Side-chain chemistry at a nanobody interface with a mycobacterial DUF732 protein

A surface that mixes carboxylates with aromatic and aliphatic groups poses a double problem: a binder must cover the nonpolar atoms without stripping water from charges that it leaves unpaired. The largely helical site examined here, on a DUF732 domain-containing protein from Mycobacteriaceae, was such a surface. All structures and outcomes were computed, with effects judged from the modelled interfaces, and none was measured experimentally.

Target sequence: MRALTAVLATFLTSVLLAAPTAADPDTDFTNELHTYGIYGQPDYHAWIAKTTCERLHRGIDKDVYASATFVGRNLTHDTTTGQAWQFLAAALGTYCSDQLVRFDAATQ

Starting nanobody: QVQLQESGGGLVQPGGSLRLSCAASGFTLGTYILYWVRQAPEKGLEWVSTISGRGNSKYYKDSVKGRFTVSRDNAKNTLYLQMNSLKPEDAAQYYCARLAVSPFGIHYRGQGTQVTVSS

Computed backbone of the complex, before any changes:
């Protein structure tokens, strides 16, 4: 009869606090979209948003209307105009906040 | 009528602190992405900080990270910017803003509040 060797397992009592700072931007973006009633594949939505930011950086989109058009073309047909603009707002706010000032420059 | 009104600016010494407030009327803050921008004399608008609609995520320009904290109080319908360790380069007119969510692309921004840092 072989005696069972007790392995002393060190119990690490790490209390994982649910800190909101641990959430990645893609998760925050998806959750924001859900508040607008926008559902779909999170990776595809993130791709649209990041591509919109790149288009602004490269000057492909000259204004926010061009960006909203790009967003609307890539969302489902039942997406409302209001939802396309909510998507655009969330995308800029999440992935390229530095570009937000480009839309403020003419309004003061 | 959607309106934003900034307050809390003033004169401080380098290393000092200020808390800016942005009071919203005509809409409820809780569903909108909000941001702070600033403008120094003879310069364009510069983005400072963004807060997500639920307040879960906060983003900062690199030069203010660790010194500035953006927050919201939905019960008071108010956005805040806590500014610590202020530097002369932080002196500017500060504005809070909401990105437009309509086909007309209208940004809502207040009159601003002046932050002056004596050198």
């Amino acid at each position: 009869m072989r005696a069972l060797t007790a392995v002393l397992a060190t119990f690490l009592t790490s209390v994982l606090l649910a800190a909101p700072t641990a959430a990645d931007p893609d998760t925050d973006f998806t959750n924001e979209l859900h508040t607008y009633g926008i559902y779909g594949q999170p990776d595809y939505h993130a791709w649209i948003a990041k591509t919109t930011c790149e288009r602004l950086h490269r000057g492909i989109d000259k204004d926010v209307y061009a960006s909203a058009t790009f967003v609307g073309r890539n969302l489902t047909h039942d997406t409302t105009t209001g939802q396309a603009w909510q998507f655009l707002a969330a995308a800029l706010g999440t992935y390229c906040s530095d570009q937000l000032v480009r839309f403020d420059a003419a309004t003061q | 009528q959607v309106q934003l009104q900034e307050s809390g600016g003033g004169l401080v010494q380098p290393g000092g602190s200020l808390r800016l407030s942005c009071a919203a009327s005509g809409f409820t803050l809780g569903t909108y992405i909000l941001y702070w921008v600033r403008q120094a004399p003879e310069k364009g608008l510069e983005w400072v900080s963004t807060i997500s609609g639920r307040g879960n995520s906060k983003y900062y320009k690199d030069s203010v990270k660790g010194r500035f904290t953006v927050s919201r109080d939905n019960a008071k319908n108010t956005l805040y910017l806590q500014m610590n360790s202020l530097k002369p380069e932080d002196a500017a007119q500060y504005y809070c803003a909401r990105l437009a969510v309509s086909p007309f692309g209208i940004h809502y921004r207040g009159q601003g509040t002046q932050v002056t840092v004596s050198s």

Numbering is sequential along each chain and follows no antibody scheme, and residues belong to the nanobody unless identified as the target's. In the starting model, CDR2 lay against target Asp28 and Glu32, framework residues met target Ser97, Asp98 and Asp104, and CDR3 extended over target Trp85, Ala89 and Phe103. Each variant was compared with the reference, the best design up to that point, which was initially the starting nanobody.

1. Ile33 in CDR1, which rested against target Glu32 and Ala90, was changed to Trp. The variant ranked about the same and was not retained. The indole kept both contacts, hydrogen-bonded to target Glu32 and reached target Gly93, but the backbone hydrogen bonds from Thr31 to target Tyr36 and from Gly53 to target Glu32 disappeared. Gains and losses may have cancelled.

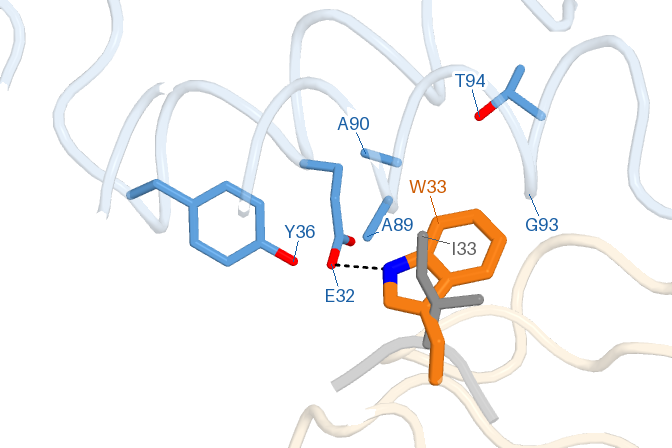
Ile33 to Trp near target Glu32, Ala90 and Gly93, with the old side chain gray, the new one orange and target residues blue. Dashes in these pictures mark polar contacts in a single prediction; the discussion ignores those that don't recur across predictions.

2. Three CDR3 substitutions were combined: Ala100 to Lys, Pro103 to Tyr and His107 to Phe. Ala100 had grazed target Trp85 and Ala89, Pro103 had lain on target Thr81 and Trp85, and His107 had met target Phe103 and hydrogen-bonded to target Asp104. The combination ranked worse. No reliable binding geometry emerged, so crowding by the larger side chains remained a conjecture.

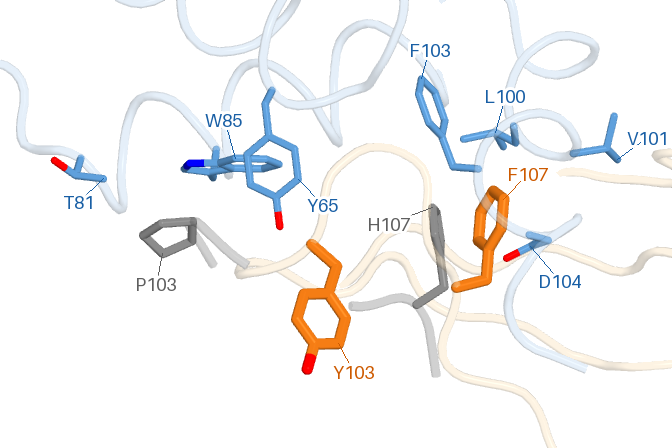
His107 to Phe and Pro103 to Tyr, superimposed on the earlier pose near target Thr81, Trp85, Phe103 and Asp104.

3. Tyr35 in CDR1, in contact with target Leu100, was replaced by Asp. This variant ranked worse and could not be placed on the target with confidence. A short carboxylate was probably a poor substitute for an aromatic ring beside a leucine.

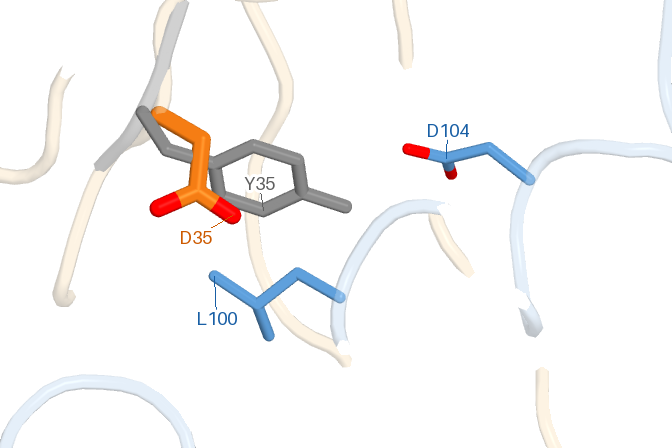
Tyr35 to Asp, overlaid on the earlier pose beside target Leu100 and Asp104.

4. Gly53 to Arg in CDR2 accompanied Gly105 to Pro and His107 to Leu in CDR3. The Gly53 backbone had hydrogen-bonded to target Glu32, Gly105 had skimmed target Tyr65 and Trp85, and His107 had engaged target Phe103 and Asp104. The variant ranked far better and became the reference. In a shifted pose, Arg53 formed a salt bridge with target Glu32, and Pro105 settled against target Trp85, Ala89 and Phe103. Leu107 also lay against target Phe103 and made main-chain hydrogen bonds with it and target Ala105. Tyr59 gained a hydrogen bond to target Asp28, while Thr31, Ile33 and Leu99 lost contacts. Charge pairing, nonpolar burial and a stiffer loop could all have contributed, but their effects were not separated.

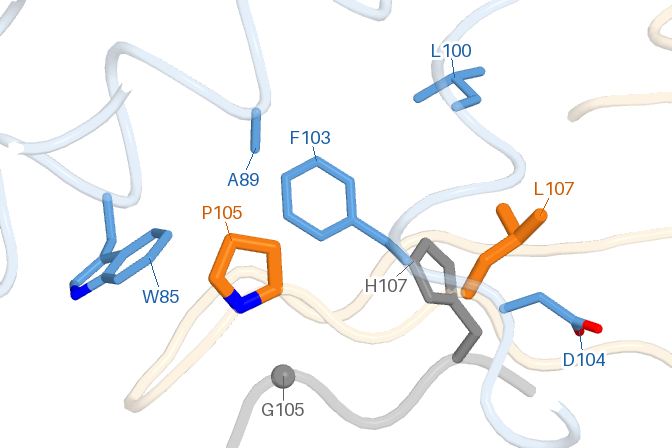
His107 to Leu and Gly105 to Pro near target Trp85, Ala89 and Phe103, with the old binder superimposed on the new pose.

5. Leu107, which adjoined target Phe103 and paired with the target backbone, was changed to Glu. The result ranked far worse, and its placement was uncertain. A carboxylate here would plausibly have been costly to desolvate against the aromatic ring and repelled by target Asp104.

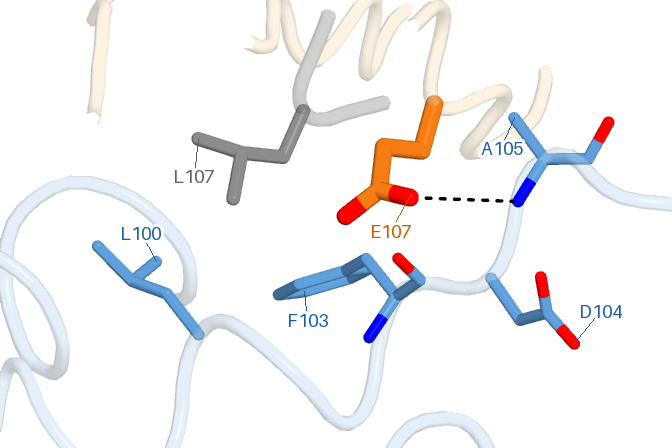
Leu107 to Glu with target Leu100, Phe103, Asp104 and Ala105.

6. Leu99 to Asp, Phe104 to Ile and Ile106 to Arg were made together in CDR3. Leu99 had contacted target Ala89 and Phe103, Phe104 target Tyr65 and Trp85, and Ile106 target Ala105. This set ranked far worse. Asp99 held no persistent contact, Ile104 kept both aromatic partners, and Arg106 only brushed target Phe103 and Gln108. Placing a charge at the nonpolar position 99 was a plausible cause, though not an isolated one.

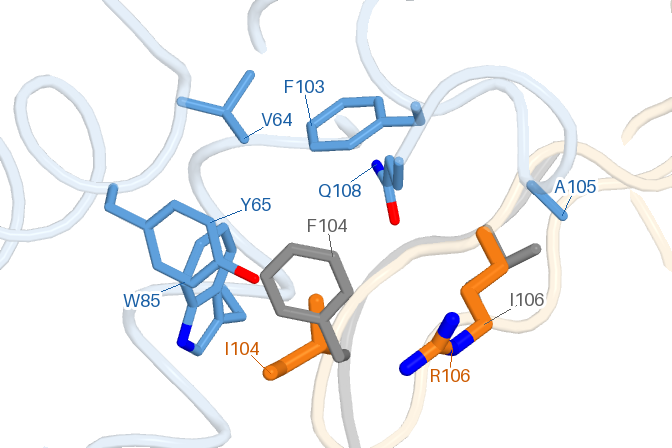
Phe104 to Ile and Ile106 to Arg among target Tyr65, Trp85, Phe103 and Gln108.

7. Ser57 to Tyr in CDR2 was combined with Phe104 to Tyr and Leu107 to Met. Ser57 had hydrogen-bonded to target Asp28, Phe104 had touched target Tyr65 and Trp85, and Leu107 had adjoined target Phe103. The ranking was essentially unchanged, and the reference stood. Tyr57 lay along target Ala23 to Pro25, Tyr104 kept target Trp85, and Met107 preserved the packing and backbone pairing with target Phe103. Added contact surface may have offset the hydrogen bonds to target Asp28 lost at positions 57 and 59.

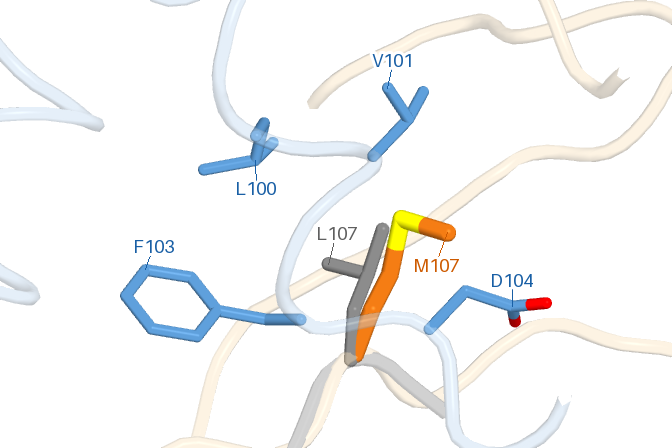
Leu107 to Met beside target Leu100, Val101, Phe103 and Asp104.

8. Phe104, whose ring met target Tyr65 and Trp85, was changed to Gly. The substitution ranked worse. Only a marginal contact with target Trp85 survived, suggesting that the ring had supplied useful packing, although glycine may also have loosened the loop.

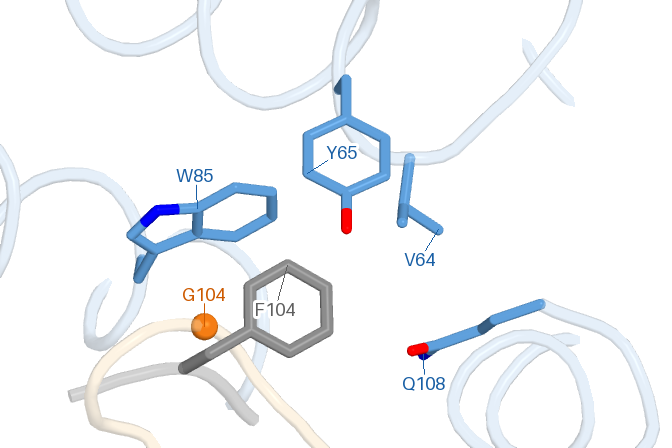
Phe104 to Gly near target Tyr65 and Trp85.

9. Leu107, seated against target Phe103, was exchanged for its isomer Ile. The variant ranked far worse. Ile107 contacted target Val101, Phe103 and Asp104 and kept the main-chain bond to target Phe103, but lost that to target Ala105. Branching at the β-carbon may have disturbed the backbone pairing, although the contacts hardly explained so large a drop.

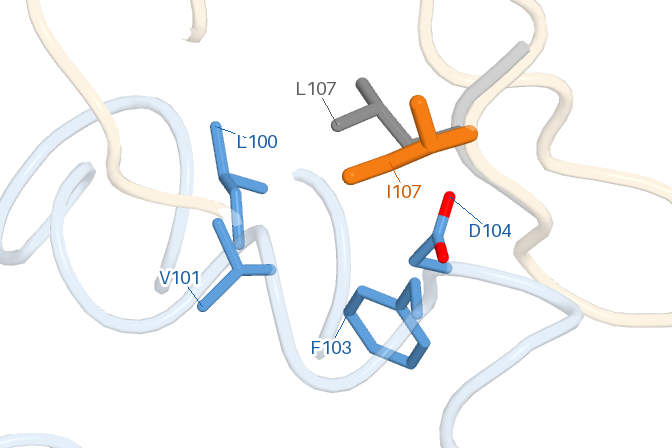
Leu107 to Ile with target Val101, Phe103 and Asp104.

10. Ile106, which lay against target Ala105, was changed to Arg alone. This design ranked better and was carried forward as the reference. Arg106 ran alongside target Gln108 and hydrogen-bonded to it, which apparently outweighed lost contacts between Phe104 and target Tyr65 and between Tyr59 and target Ala23. The decline of variant 6 therefore probably involved its substitutions at 99 or 104.

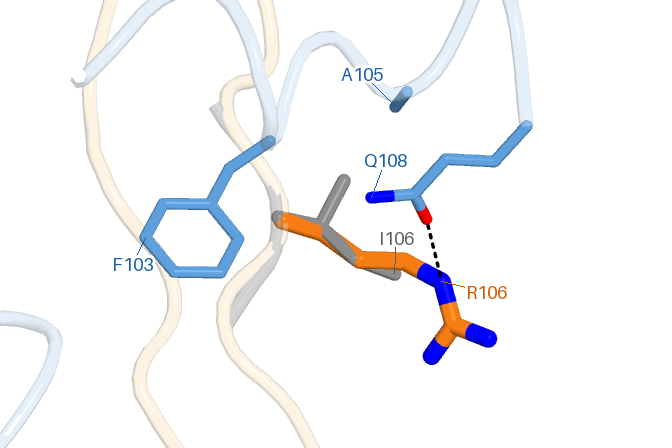
Ile106 to Arg near target Phe103, Ala105 and Gln108.

11. Ile33 to Pro, Arg106 to Tyr and Tyr108 to Asn were introduced together. Ile33 had only grazed target Glu32, whereas Arg106 had bonded to target Gln108 and Tyr108, in CDR3, had covered target Ala105. Together they ranked far worse. Pro33 met target Glu32, but Tyr106 scarcely reached target Phe103 and Asn108 had no stable partner. The Arg53 salt bridge and the packing of Leu107 against target Phe103 also vanished, so the damage seemed distributed across the interface.

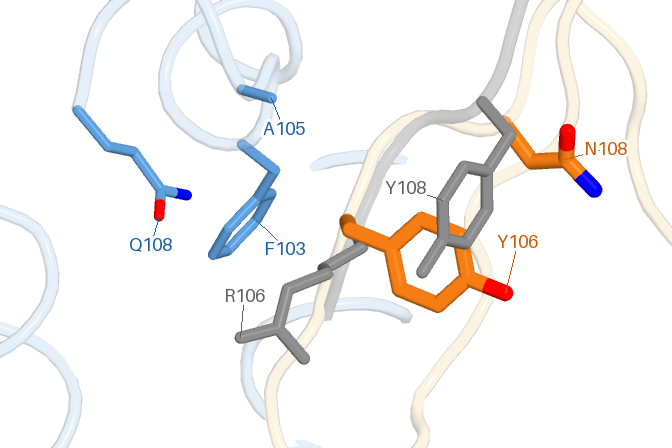
Arg106 to Tyr and Tyr108 to Asn beside target Phe103, Ala105 and Gln108.

12. Leu99, which touched target Ala89 and Phe103, was replaced by Ile. The design ranked worse than the reference. Ile99 contacted target Leu100 instead, suggesting that the shape of leucine mattered here as well as its hydrophobicity.

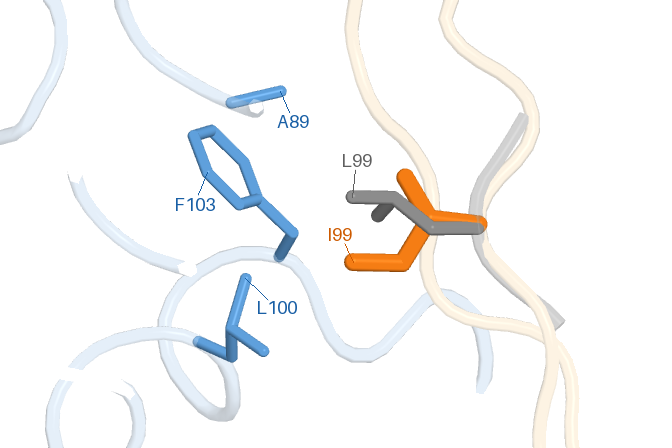
Leu99 to Ile among target Ala89, Leu100 and Phe103.

13. Gly30 to Ser and Thr31 to Ser, at CDR1 positions with no lasting target contact, accompanied Ser57 to Asn, at a hydrogen-bond partner of target Asp28. The variant ranked worse. Both new serines remained unengaged, while Asn57 kept the bond and added another to the backbone of target Ala23. These contacts did not account for the result.

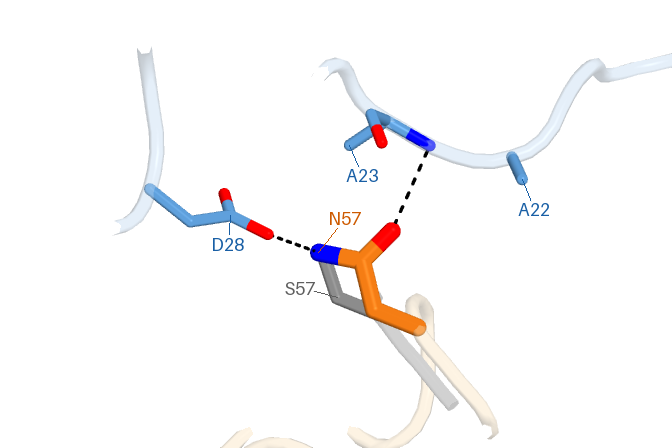
Ser57 to Asn near target Ala22, Ala23 and Asp28.

14. Leu107, paired with the backbone of target Phe103 and Ala105, was changed to Ile, now with Arg106 present. As before, it ranked far worse. The bond to target Ala105 was again missing, and Tyr108 lost that residue too, while the nanobody's Val101 left target Tyr36. The repetition supported the inference that β-branching suited this position poorly.

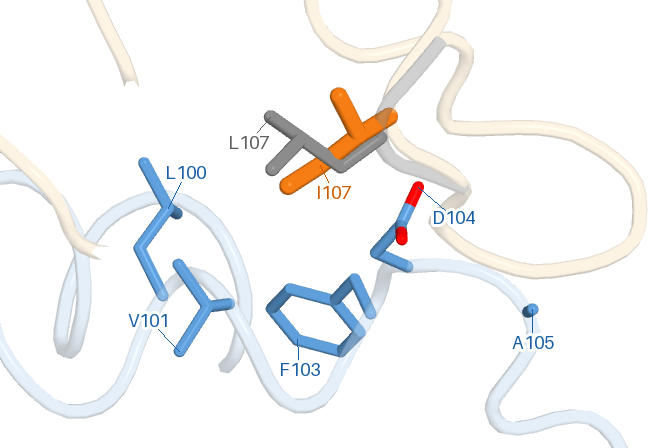
Leu107 to Ile beside target Phe103, Asp104 and Ala105.

15. Ile33, in slight contact with target Glu32, was replaced by Tyr. A worse ranking followed. Tyr33 hydrogen-bonded to target Asp28, but Tyr59 lost its own bond there, and Leu107 and Tyr108 disengaged from target Ala105. Since Trp had been tolerated in the starting design, a subtle repositioning of the binder seemed a likelier cause than bulk alone.

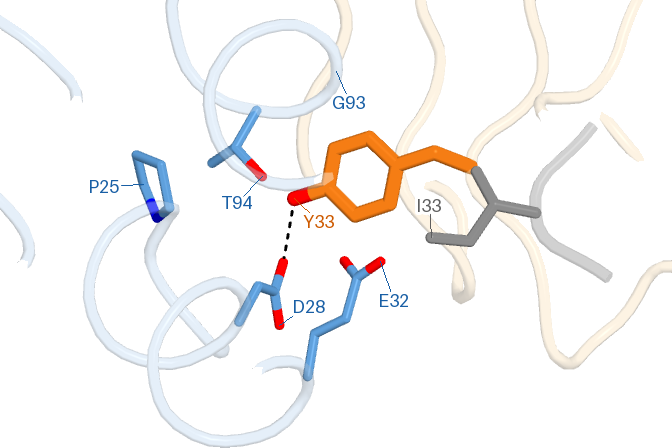
Ile33 to Tyr near target Pro25, Asp28 and Glu32.

16. Ser52 to Thr in CDR2 was combined with Ala100 to Asp and Phe104 to Gly. Of the original residues, only Phe104 had a consistent partner, target Trp85. The combination ranked worse. Thr52 just reached target Asp28, and neither Asp100 nor Gly104 engaged the target. Loss of the ring was a likely contributor, given variant 8.

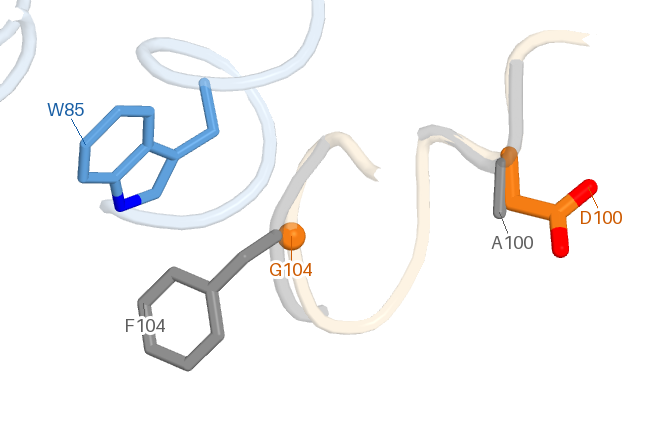
Phe104 to Gly and Ala100 to Asp with target Trp85.

17. Asn56 in CDR2, which lightly touched target Ala23, was changed to Lys. It ranked level with the reference and was not adopted. Lys56 found no regular partner, although Tyr59 regained target Ala23. The position probably lay too near the rim for the charge to matter.

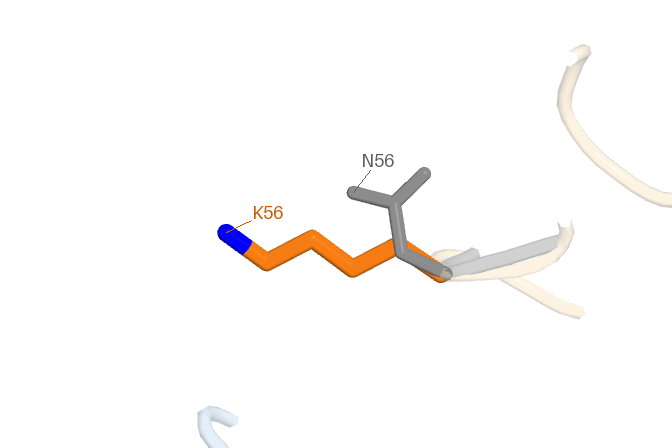
Asn56 to Lys, with no target residue near enough to be drawn.

The best design overall was variant 10, which carried Gly53 to Arg, Gly105 to Pro, Ile106 to Arg and His107 to Leu. It ranked far better than the starting nanobody, and its interface was predicted with confidence.

Final sequence: QVQLQESGGGLVQPGGSLRLSCAASGFTLGTYILYWVRQAPEKGLEWVSTISRRGNSKYYKDSVKGRFTVSRDNAKNTLYLQMNSLKPEDAAQYYCARLAVSPFPRLYRGQGTQVTVSS

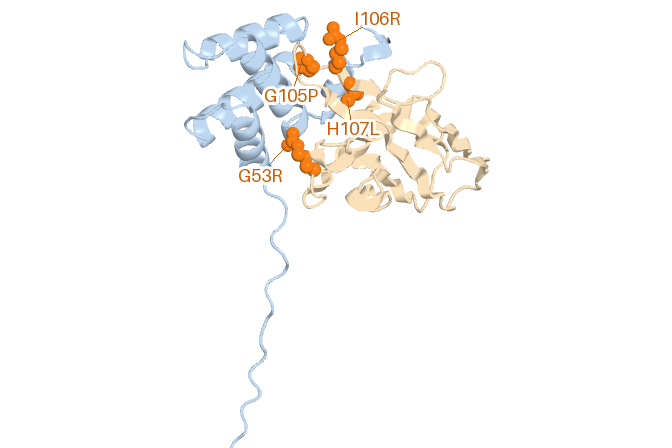
The final complex, with the target pale blue, the binder pale orange and the side chains that differ from the start as orange spheres.

The predictions favored a CDR3 that covered target Trp85, Ala89 and Phe103 with closely fitting nonpolar side chains: Leu at 99, a substantial residue such as Phe at 104, Pro at 105 and Leu at 107, whose backbone also paired with the target's. Tyr104 and Met107 were tolerated in one combination. Around this core, the models favored polar partners: Arg106 for target Gln108, Arg53 for target Glu32, and Ser57 and Tyr59 for target Asp28. Of the adopted substitutions, only Arg106 was shown to help on its own. Tyr35 against target Leu100, Val101 against target Tyr36 and Gln86, and Tyr108 against target Ala105 extended the modelled interface, as did the unvaried framework residues Leu45, Trp47 and Arg109, the last salt-bridged to target Asp104.

The predictions disfavored carboxylates at nanobody positions 35 and 107, and possibly 99, as well as Ile in place of Leu at 99 or 107 and Gly at 104. Variants with new hydrogen bonds from positions 33 or 57 ranked no better, so an added contact was not in itself a sign of stronger predicted binding.